Worked Problems in Binder Design: A Two-Helix Grip on Magnesium-Dependent Phosphatase 1

The target is magnesium-dependent phosphatase 1 from Trebouxiophyceae; the chain shown may be one domain of it.

Target sequence: MRSRDAQESPASADQAAAVLKQAPRKPGLVVFDLDYTLWPYWCEMMSPKDDPYLFPEARGVMQALENENIPMAIASRTPTPKTAVAFLQKLGLTNKFVSTQLIPAHGGFDMSGAPKDKYHLPNIMKETGIPYSEMIFFDDESPNIQKVSRLGVCSILVATSTGVSVKELKRALDQFGTHK

The binder is a minibinder of 63 residues.

Starting design: DRAYRDARQYLIDHFGRMRRRIIAEGKQSGDPAFMQAQLAKEERIKAFRFRSLEEAREAAKRQ

Structure prediction before any mutation:
């Protein structure tokens, strides 16, 4: 058995559930970046054969959202979507997302890193029918936050040291509740 | 030509962030050999990505 479970915070699901219960309003959808948001690395620097792991509190946050029947989605610009898919599979997360947008910056000039506000988030809205005003978006990169927030998505810049955490979830829910 | 400039700027910013974070994590962990291995890997991936972009630009000129 891997030591992955020894790295995860056993209390984070209950802590996230408490934060969700106290939130003044709950989102219709939560969208996650991958690299340095759910896991503390760039999957492009890794192999699909490597053993992935999450930030310590990421699974707990996702479990609390799932328990509240709040759908989740992925928006990633990774140039190595095969590695990202392999990691989601090994982590048991493949079926947890209602939309998985792995749109890389890849060949040709019109593929200049596939901005999330023009590709990933519109695709997620089209696939789910959930409006931008009902979404929370977590990402570790300020340009992604700036661009996606212009759509009306409650966008939260996460710390790369912790990624998605109970603290970041509370911050997101407080922001979501005061500006909608 | 604007698409090429945007793609190139993205790669500059992306690998700049990557390098800075590798250095910061290397300083925090106190493992210089691991840090140097990660920097070498970043440099190889960067060279591949920039080469791929220039090849795409050249191919587009022939279209």
């Amino acid at each position: 058995m891997r030591s992955r479970d020894a790295q995860e915070s056993p209390a984070s699901a209950d802590q996230a559930a408490a934060v969700l219960k106290q939130a003044p309003r709950k989102p219709g959808l939560v969208v996650f970046d991958l690299d340095y948001t759910l896991w503390p690395y760039w999957c492009e620097m890794m192999s699909p054969k490597d053993d992935p792991y999450l930030f310590p509190e990421a699974r707990g946050v996702m479990q609390a959202l799932e328990n509240e029947n709040i759908p989740m989605a992925i928006a990633s610009r990774t140039p190595t979507p095969k590695t990202a898919v392999a990691f989601l599979q090994k982590l048991g997360l493949t079926n947890k997302f209602v939309s998985t947008q792995l749109i890389p910056a890849h060949g040709g000039f019109d593929m200049s890193g596939a901005p999330k506000d023009k590709y990933h988030l519109p695709n997620i809205m089209k696939e789910t029918g959930i409006p931008y005003s009902e979404m929370i978006f977590f990402d570790d990169e300020s340009p992604n936050i700036q661009k996606v927030s212009r759509l009306g998505v409650c966008s939260i810049l996460v710390a790369t040291s912790t990624g998605v955490s109970v603290k970041e979830l509370k911050r997101a829910l407080d922001q979501f509740g005061t500006h909608k | 030509d604007r698409a090429y400039r945007d793609a190139r700027q993205y790669l500059i910013d992306h690998f700049g962030r990557m390098r800075r974070r590798i250095i910061a994590e290397g300083k925090q962990s106190g493992d210089p050999a691991f840090m140097q291995a990660q920097l070498a890997k970043e440099e190889r991936i960067k060279a591949f990505r920039f080469r791929s972009l220039e090849e795409a630009r050249e191919a587009a000129k022939r279209q």

Two binder helices make the modelled contacts. Along helix 1, binder Ala3 and Tyr4 lie against target Phe109, Tyr10 against target Arg77 and Ala105, and His14 hydrogen-bonds to target Glu44. Farther on, binder Arg17 pairs with target Glu141, Met18 sits on target Trp42 and Met45, Arg21 reaches target Tyr36, Trp42, Asp140 and Thr160, and Glu25 hydrogen-bonds to target Tyr36. From helix 2, binder Lys41 and Ile45 meet target Met45, Arg49 pairs with target Glu44, and Ala60 touches target Phe109. Structures and outcomes alike are computed, not measured: each verdict on binding reflects how a structure prediction model rated the interface. Each design below is compared with the best design so far.

Problem 1. The mutation A33E puts a long, acidic side chain in place of a small, nonpolar one on binder helix 2. What happens to predicted binding? Solution. There is a large predicted loss, so Ala33 stays. Binder Ala33 has no steady contact with the target, and the model cannot place the Glu33 design with confidence, so no new contacts can be read. The contacts do not explain this result.

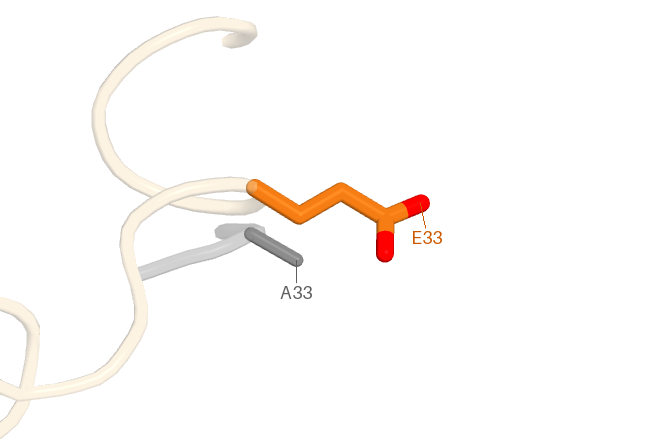
Close-up of A33E laid onto the earlier design's pose, with the old side chain gray and the new one orange; the target's residues would be blue, but none is close enough to be drawn. Here and below, any dashes link polar atoms that lie close in one sampled model; the discussion ignores those that don't recur across predictions.

Problem 2. Near the start of binder helix 1, A3T swaps a small, nonpolar residue for a slightly larger one with a hydroxyl group. Is the design a stronger or a weaker binder? Solution. It is expected to be a far weaker binder, and Ala3 is kept. Binder Ala3 lies against target Phe109; with Thr3 the model settles on no reliable placement. The added size or polarity may suit this aromatic neighbor poorly.

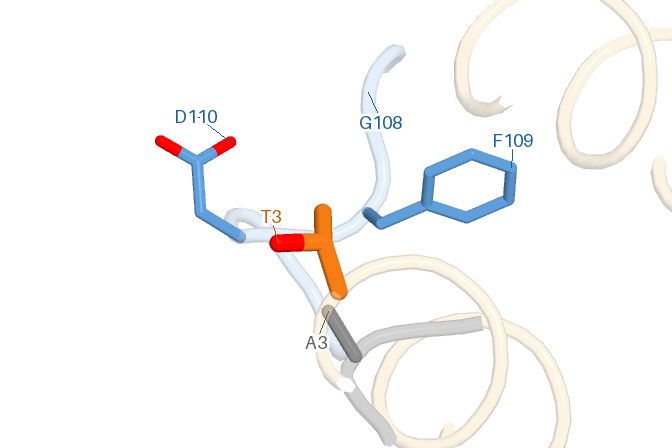
Close-up of A3T laid onto the earlier design's pose, with target residues Gly108, Phe109 and Asp110.

Problem 3. A60V, near the end of binder helix 2, enlarges a side chain but keeps it nonpolar. How does predicted affinity respond? Solution. Predicted affinity falls sharply, and the best design so far is unchanged. Binder Ala60 also touches target Phe109, and the Val60 design again has no trustworthy placement. Since valine is as greasy as alanine, its extra bulk is the likelier difficulty.

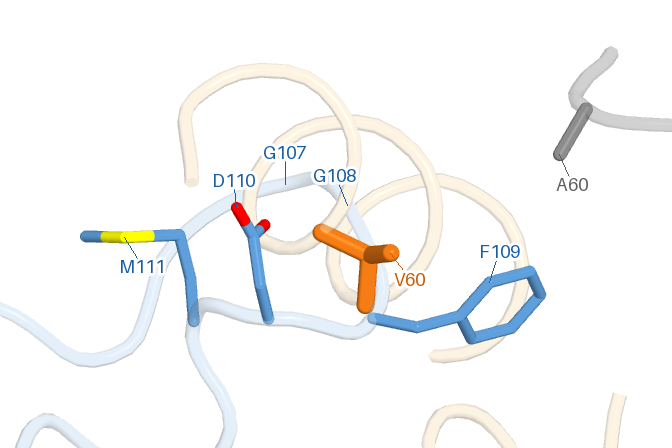
Close-up of A60V laid onto the earlier design's pose, with target residues Gly107, Gly108, Phe109, Asp110 and Met111.

Problem 4. Two mutations on binder helix 1 come together: F15R replaces an aromatic ring with a positive charge, and E25S replaces an acid with a short, neutral side chain. What is the combined effect? Solution. The pair is predicted to bind much worse and is not adopted. Binder Phe15 makes only marginal contact with target Glu44, whereas Glu25 hydrogen-bonds to target Tyr36. The model offers no dependable placement for the double mutant. Losing the Glu25 bond may contribute, but this design cannot separate the two mutations.

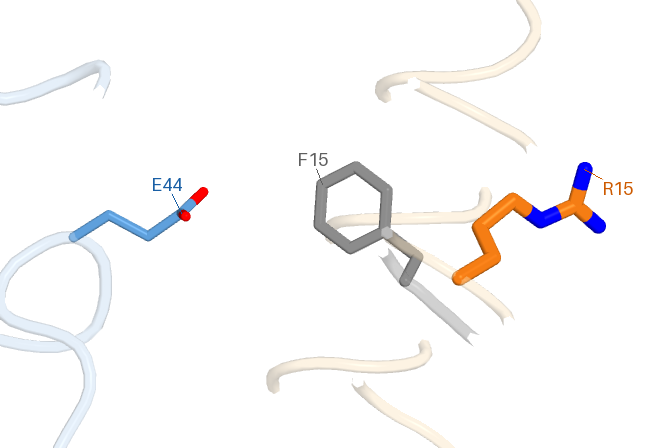
Close-up of F15R laid onto the earlier design's pose, with target residue Glu44.

Problem 5. E42M on binder helix 2 trades a negative charge for a long, nonpolar side chain. Does the interface gain or lose? Solution. It shows a predicted gain, and Met42 is carried forward. Binder Glu42 only grazes target Met45, while Met42 rests firmly against it, a plausible match of two greasy side chains. Nearby, binder His14 adds packing on target Glu44, and Arg49 adds a hydrogen bond to the backbone of target Ala105. Binder Ile22 trades target Met45 for target Trp42.

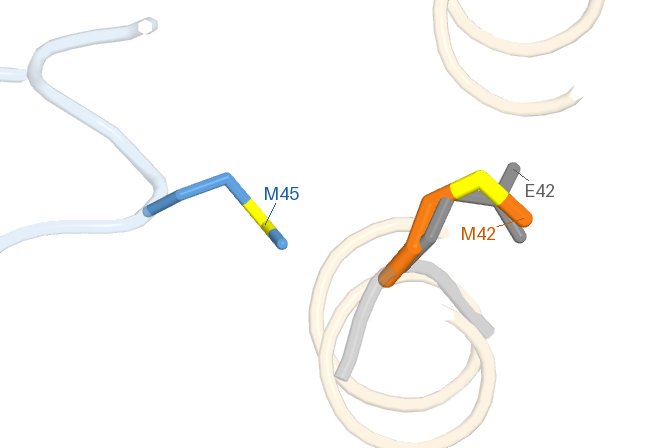
Close-up of E42M, with target residue Met45.

Problem 6. With Met42 in place, Y4E puts an acid where binder helix 1 has an aromatic residue, and I45F puts a larger aromatic residue on helix 2. What becomes of binding? Solution. The design is predicted to bind far worse, so Tyr4 and Ile45 remain. Binder residue 4 moves from target Met111 to target Phe109, and Phe45 keeps its predecessor's contacts with target Glu44 and Met45. Around them, however, binder His14, Ile22 and Met42 lose packing on target Glu44, Trp42 and Met45 respectively. A charge at position 4 may suit this nonpolar surface poorly, but the mutations are not separated.

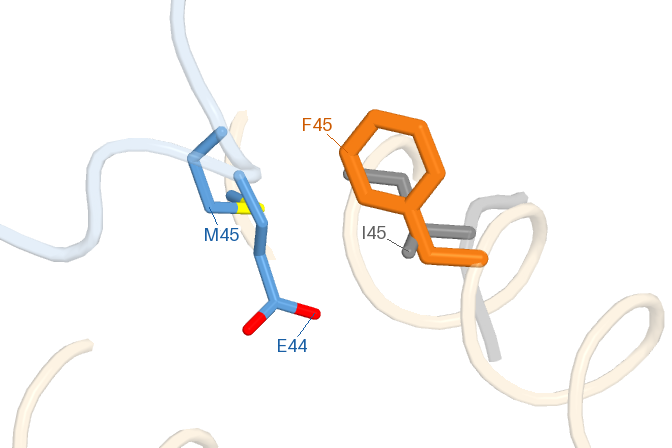
Close-up of I45F, with target residues Glu44 and Met45.

Problem 7. R21Q on binder helix 1 and K41L on helix 2 each remove a positive charge. Can the interface do without both? Solution. The model says no: a large predicted loss, with Arg21 and Lys41 retained. Binder Arg21 pairs with target Asp140 and packs on target Tyr36, Trp42 and Thr160; binder Lys41 packs on target Met45 and hydrogen-bonds to its backbone. With both replaced, no placement is reliable. Either loss could be to blame, and this design alone does not say which.

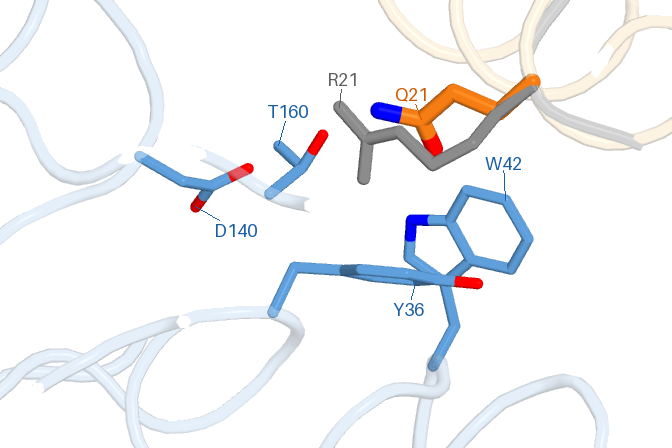
Close-up of R21Q laid onto the earlier design's pose, with target residues Tyr36, Trp42, Asp140 and Thr160.

Problem 8. Y10E replaces an aromatic residue on binder helix 1 with an acid. Which way does predicted affinity move? Solution. It hardly moves, and Tyr10 stays in the best design so far. Binder Tyr10 packs on target Arg77 and Ala105; Glu10 instead forms a salt bridge with Arg77 and both bonds to and packs on target His106. Binder Asp31 also gains a salt bridge with target Arg2. The new charge pairing probably makes up for the lost aromatic packing.

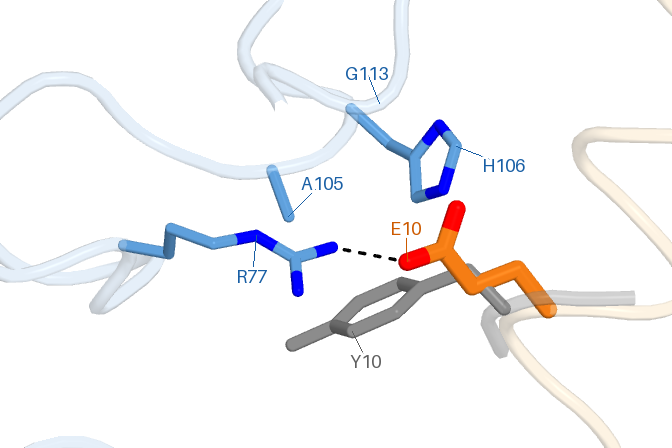
Close-up of Y10E, with target residues Arg77, Ala105, His106 and Gly113.

Problem 9. On binder helix 1, Y4R exchanges an aromatic ring for a positive charge, while H14F exchanges a polar ring for a nonpolar one. How does the pair fare? Solution. It is expected to be a much weaker binder, and neither mutation is kept. Arg4 loses binder Tyr4's contact with target Met111. Phe14 turns to target Trp42, giving up His14's hydrogen bond and packing with target Glu44. The whole binder shifts, and its Tyr10, Met18 and Arg49 each lose a contact. Losing the polar link to Glu44 is a likely factor, though the two mutations remain entangled.

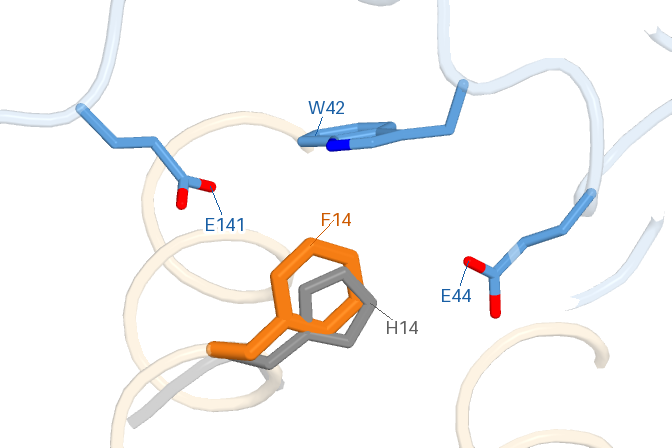
Close-up of H14F, with target residues Trp42, Glu44 and Glu141.

Problem 10. Here R21Q stands alone, replacing a charged side chain on binder helix 1 with a shorter, neutral, polar one. Is that a cost or a benefit? Solution. It is a predicted benefit, and Gln21 joins Met42 in the best design so far. Binder Arg21's salt bridge with target Asp140 disappears, yet Gln21 still packs on target Tyr36 and Trp42 and hydrogen-bonds to target Thr160. A neutral polar side chain seems to suit this mixed aromatic and polar pocket.

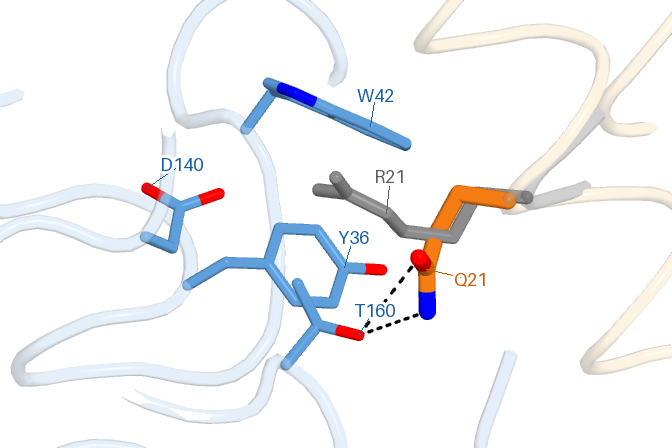
Close-up of R21Q, with target residues Tyr36, Trp42, Asp140 and Thr160.

Problem 11. Y10E returns on binder helix 1, now beside Gln21 and together with I45V, which trims a nonpolar side chain on helix 2. What is the joint effect? Solution. The pair is predicted to bind better, and both Glu10 and Val45 are carried forward. Glu10 again replaces packing on target Arg77 and Ala105 with a salt bridge to Arg77 and contacts with His106. Val45 keeps target Glu44 but gives up Met45, which binder Gln38 also leaves. Y10E alone made little difference in an earlier background, so I45V, the pairing or the background could matter; the gain cannot be assigned.

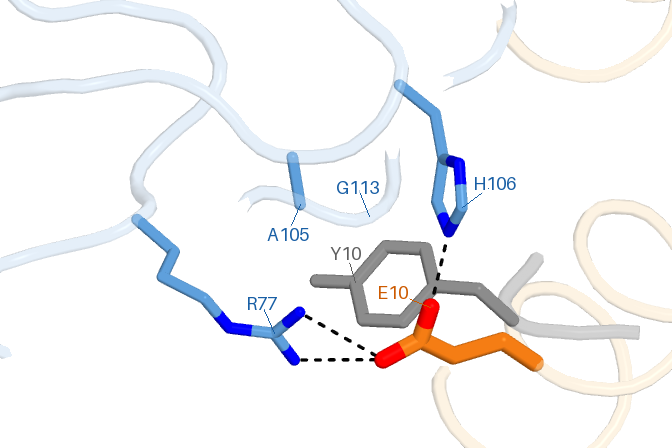
Close-up of Y10E, with target residues Arg77, Ala105, His106 and Gly113.

Problem 12. K41L, now by itself, gives binder helix 2 a nonpolar side chain in place of a charged one. Does the interface tolerate it? Solution. Not according to the model, which predicts a large loss; Lys41 stays. Binder Lys41 packs on target Met45 and hydrogen-bonds to its backbone, and with Leu41 no placement is convincing. Leucine's side chain cannot form that hydrogen bond, a probable reason for the fall. Since R21Q alone is favorable, K41L also becomes the likelier culprit in the earlier pair.

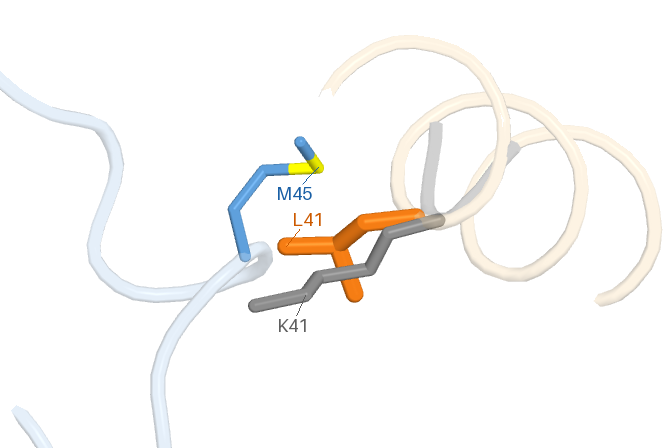
Close-up of K41L laid onto the earlier design's pose, with target residue Met45.

Problem 13. Two conservative mutations on binder helix 1, D13E and S29T, each add a little size and preserve charge or polarity. Do they matter? Solution. Predicted binding is essentially unchanged, and the best design so far keeps Asp13 and Ser29. Neither original residue holds a steady target contact. Glu13 finds none either, and Thr29 only brushes target Arg2, so the small response is unsurprising.

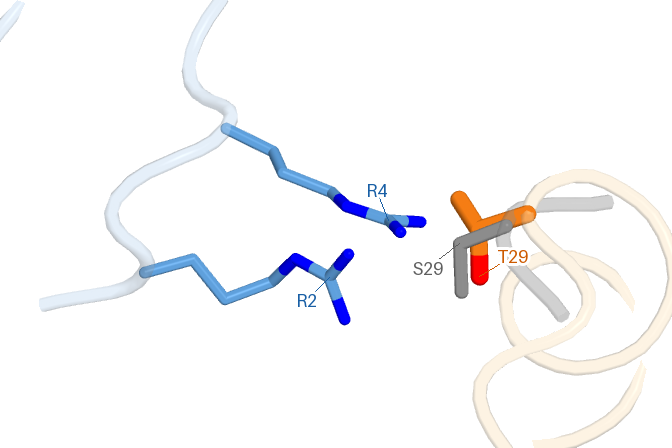
Close-up of S29T, with target residues Arg2 and Arg4.

Problem 14. R5Q removes a positive charge from binder helix 1. Is the charge needed? Solution. Apparently not: predicted affinity stays about level, and Arg5 is retained. Neither binder Arg5 nor Gln5 makes a steady contact with the target, which fits a position of little direct influence.

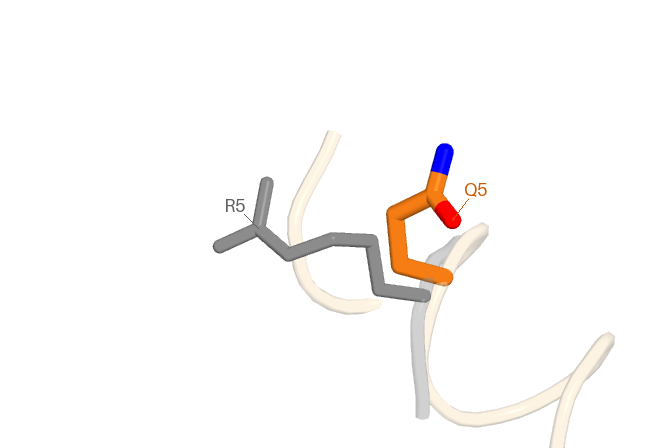
Close-up of R5Q; no target residue is close enough to be drawn.

Problem 15. K41S puts a short, polar side chain where binder helix 2 has a long, charged one. Is polarity enough? Solution. It is not enough in the model, which expects a far weaker binder, so Lys41 remains. Ser41 loses both the packing on target Met45 and the hydrogen bond to its backbone, leaving a glancing contact. Binder Ile22 also loses target Trp42. Serine can hydrogen-bond, but it is probably too short to do lysine's job here.

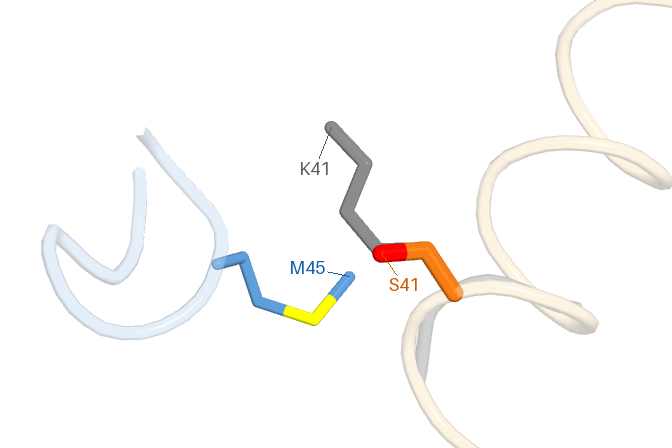
Close-up of K41S, with target residue Met45.

Problem 16. R17Y on binder helix 1 and R49L on helix 2 replace two positive charges with neutral side chains. What does the interface lose? Solution. It suffers a large predicted loss, and both arginines stay. Binder Arg17 forms a salt bridge with target Glu141; Arg49 forms one with target Glu44, packs on target Pro79 and hydrogen-bonds to the backbone of target Ala105. The double mutant has no dependable placement. Neither tyrosine nor leucine can restore a positive charge opposite these acids, a likely reason, though each mutation's share is unknown.

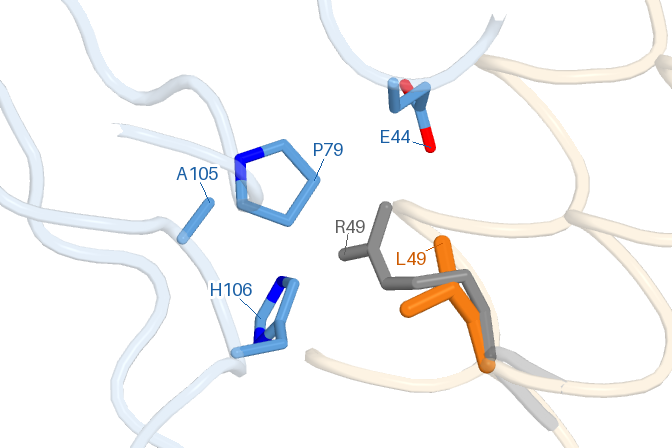
Close-up of R49L laid onto the earlier design's pose, with target residues Glu44, Pro79, Ala105 and His106.

Problem 17. H14Q keeps a polar side chain on binder helix 1 but removes the ring. Can glutamine stand in for histidine? Solution. The prediction is firmly against it, with much worse binding, and His14 is kept. Gln14 makes none of His14's steady contacts with target Glu44. Binder Ala7 and Glu10 lose contacts with target His106, and Arg49 loses its bond to the backbone of target Ala105. Polarity alone evidently does not preserve the modelled contact, so histidine's ring may matter.

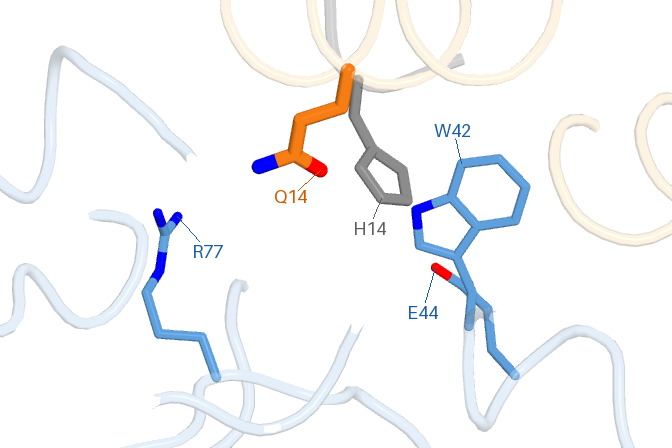
Close-up of H14Q, with target residues Trp42, Glu44 and Arg77.

Problem 18. Y4L exchanges an aromatic side chain on binder helix 1 for a smaller, nonpolar one. Is the ring essential? Solution. It appears not to be, since predicted binding is about the same; Tyr4 nevertheless stays in the best design. Leu4 packs on target Met111 just as Tyr4 does, and binder Arg57 adds a contact there. A nonpolar side chain probably meets this greasy residue's needs with or without a ring.

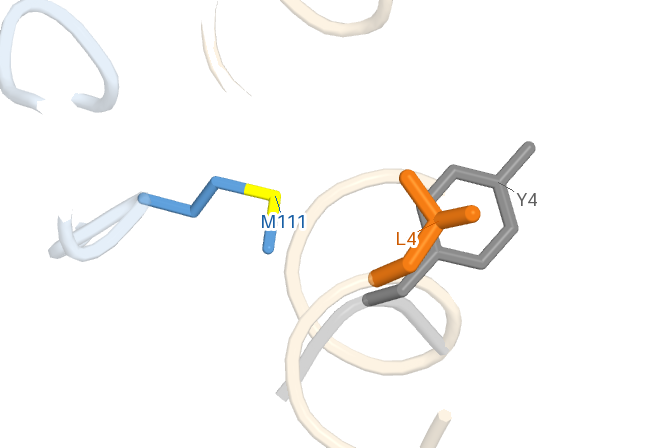
Close-up of Y4L, with target residue Met111.

The overall best design is therefore the one carrying E42M, R21Q, Y10E and I45V, and it is predicted to bind far better than the starting design.

Final design: DRAYRDARQELIDHFGRMRRQIIAEGKQSGDPAFMQAQLAKMERVKAFRFRSLEEAREAAKRQ

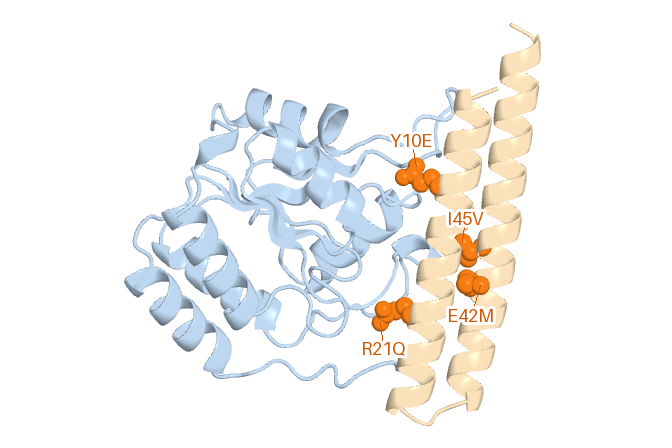
The whole final complex, with the target pale blue, the binder pale orange, and the side chains that differ from the start shown as orange spheres.

What does this target want from a binder? The predictions favor two helices that combine greasy contacts with well-placed polar ones. Around target Trp42 and Met45, they favor nonpolar side chains at binder positions 18, 22 and 42, with lysine at 41: both leucine and serine there are predicted to be costly. Target Glu44 is met by histidine at 14 and arginine at 49. Glutamine at 14 fares badly alone, while the case for arginine at 49, and at 17 opposite target Glu141, rests on a double mutation.

At position 21, glutamine is favored over arginine, contacting target Tyr36, Trp42 and Thr160. Glutamate at 10 suits target Arg77 and His106, though alone it is only neutral; valine at 45 is supported only in its company. Near target Met111, position 4 accepts tyrosine or leucine, while charged replacements appear only in failing pairs. Glutamate at 25 is worth keeping for target Tyr36, again on paired evidence.

The predictions also advise against enlarging the alanines at 3 and 60 near target Phe109, or placing glutamate at 33, even though the contacts do not explain that last loss. Positions 5, 13 and 29 seem tolerant of the mild changes tried, and so offer little leverage. All of this is guidance from a model, and whether any of these designs really binds remains unknown.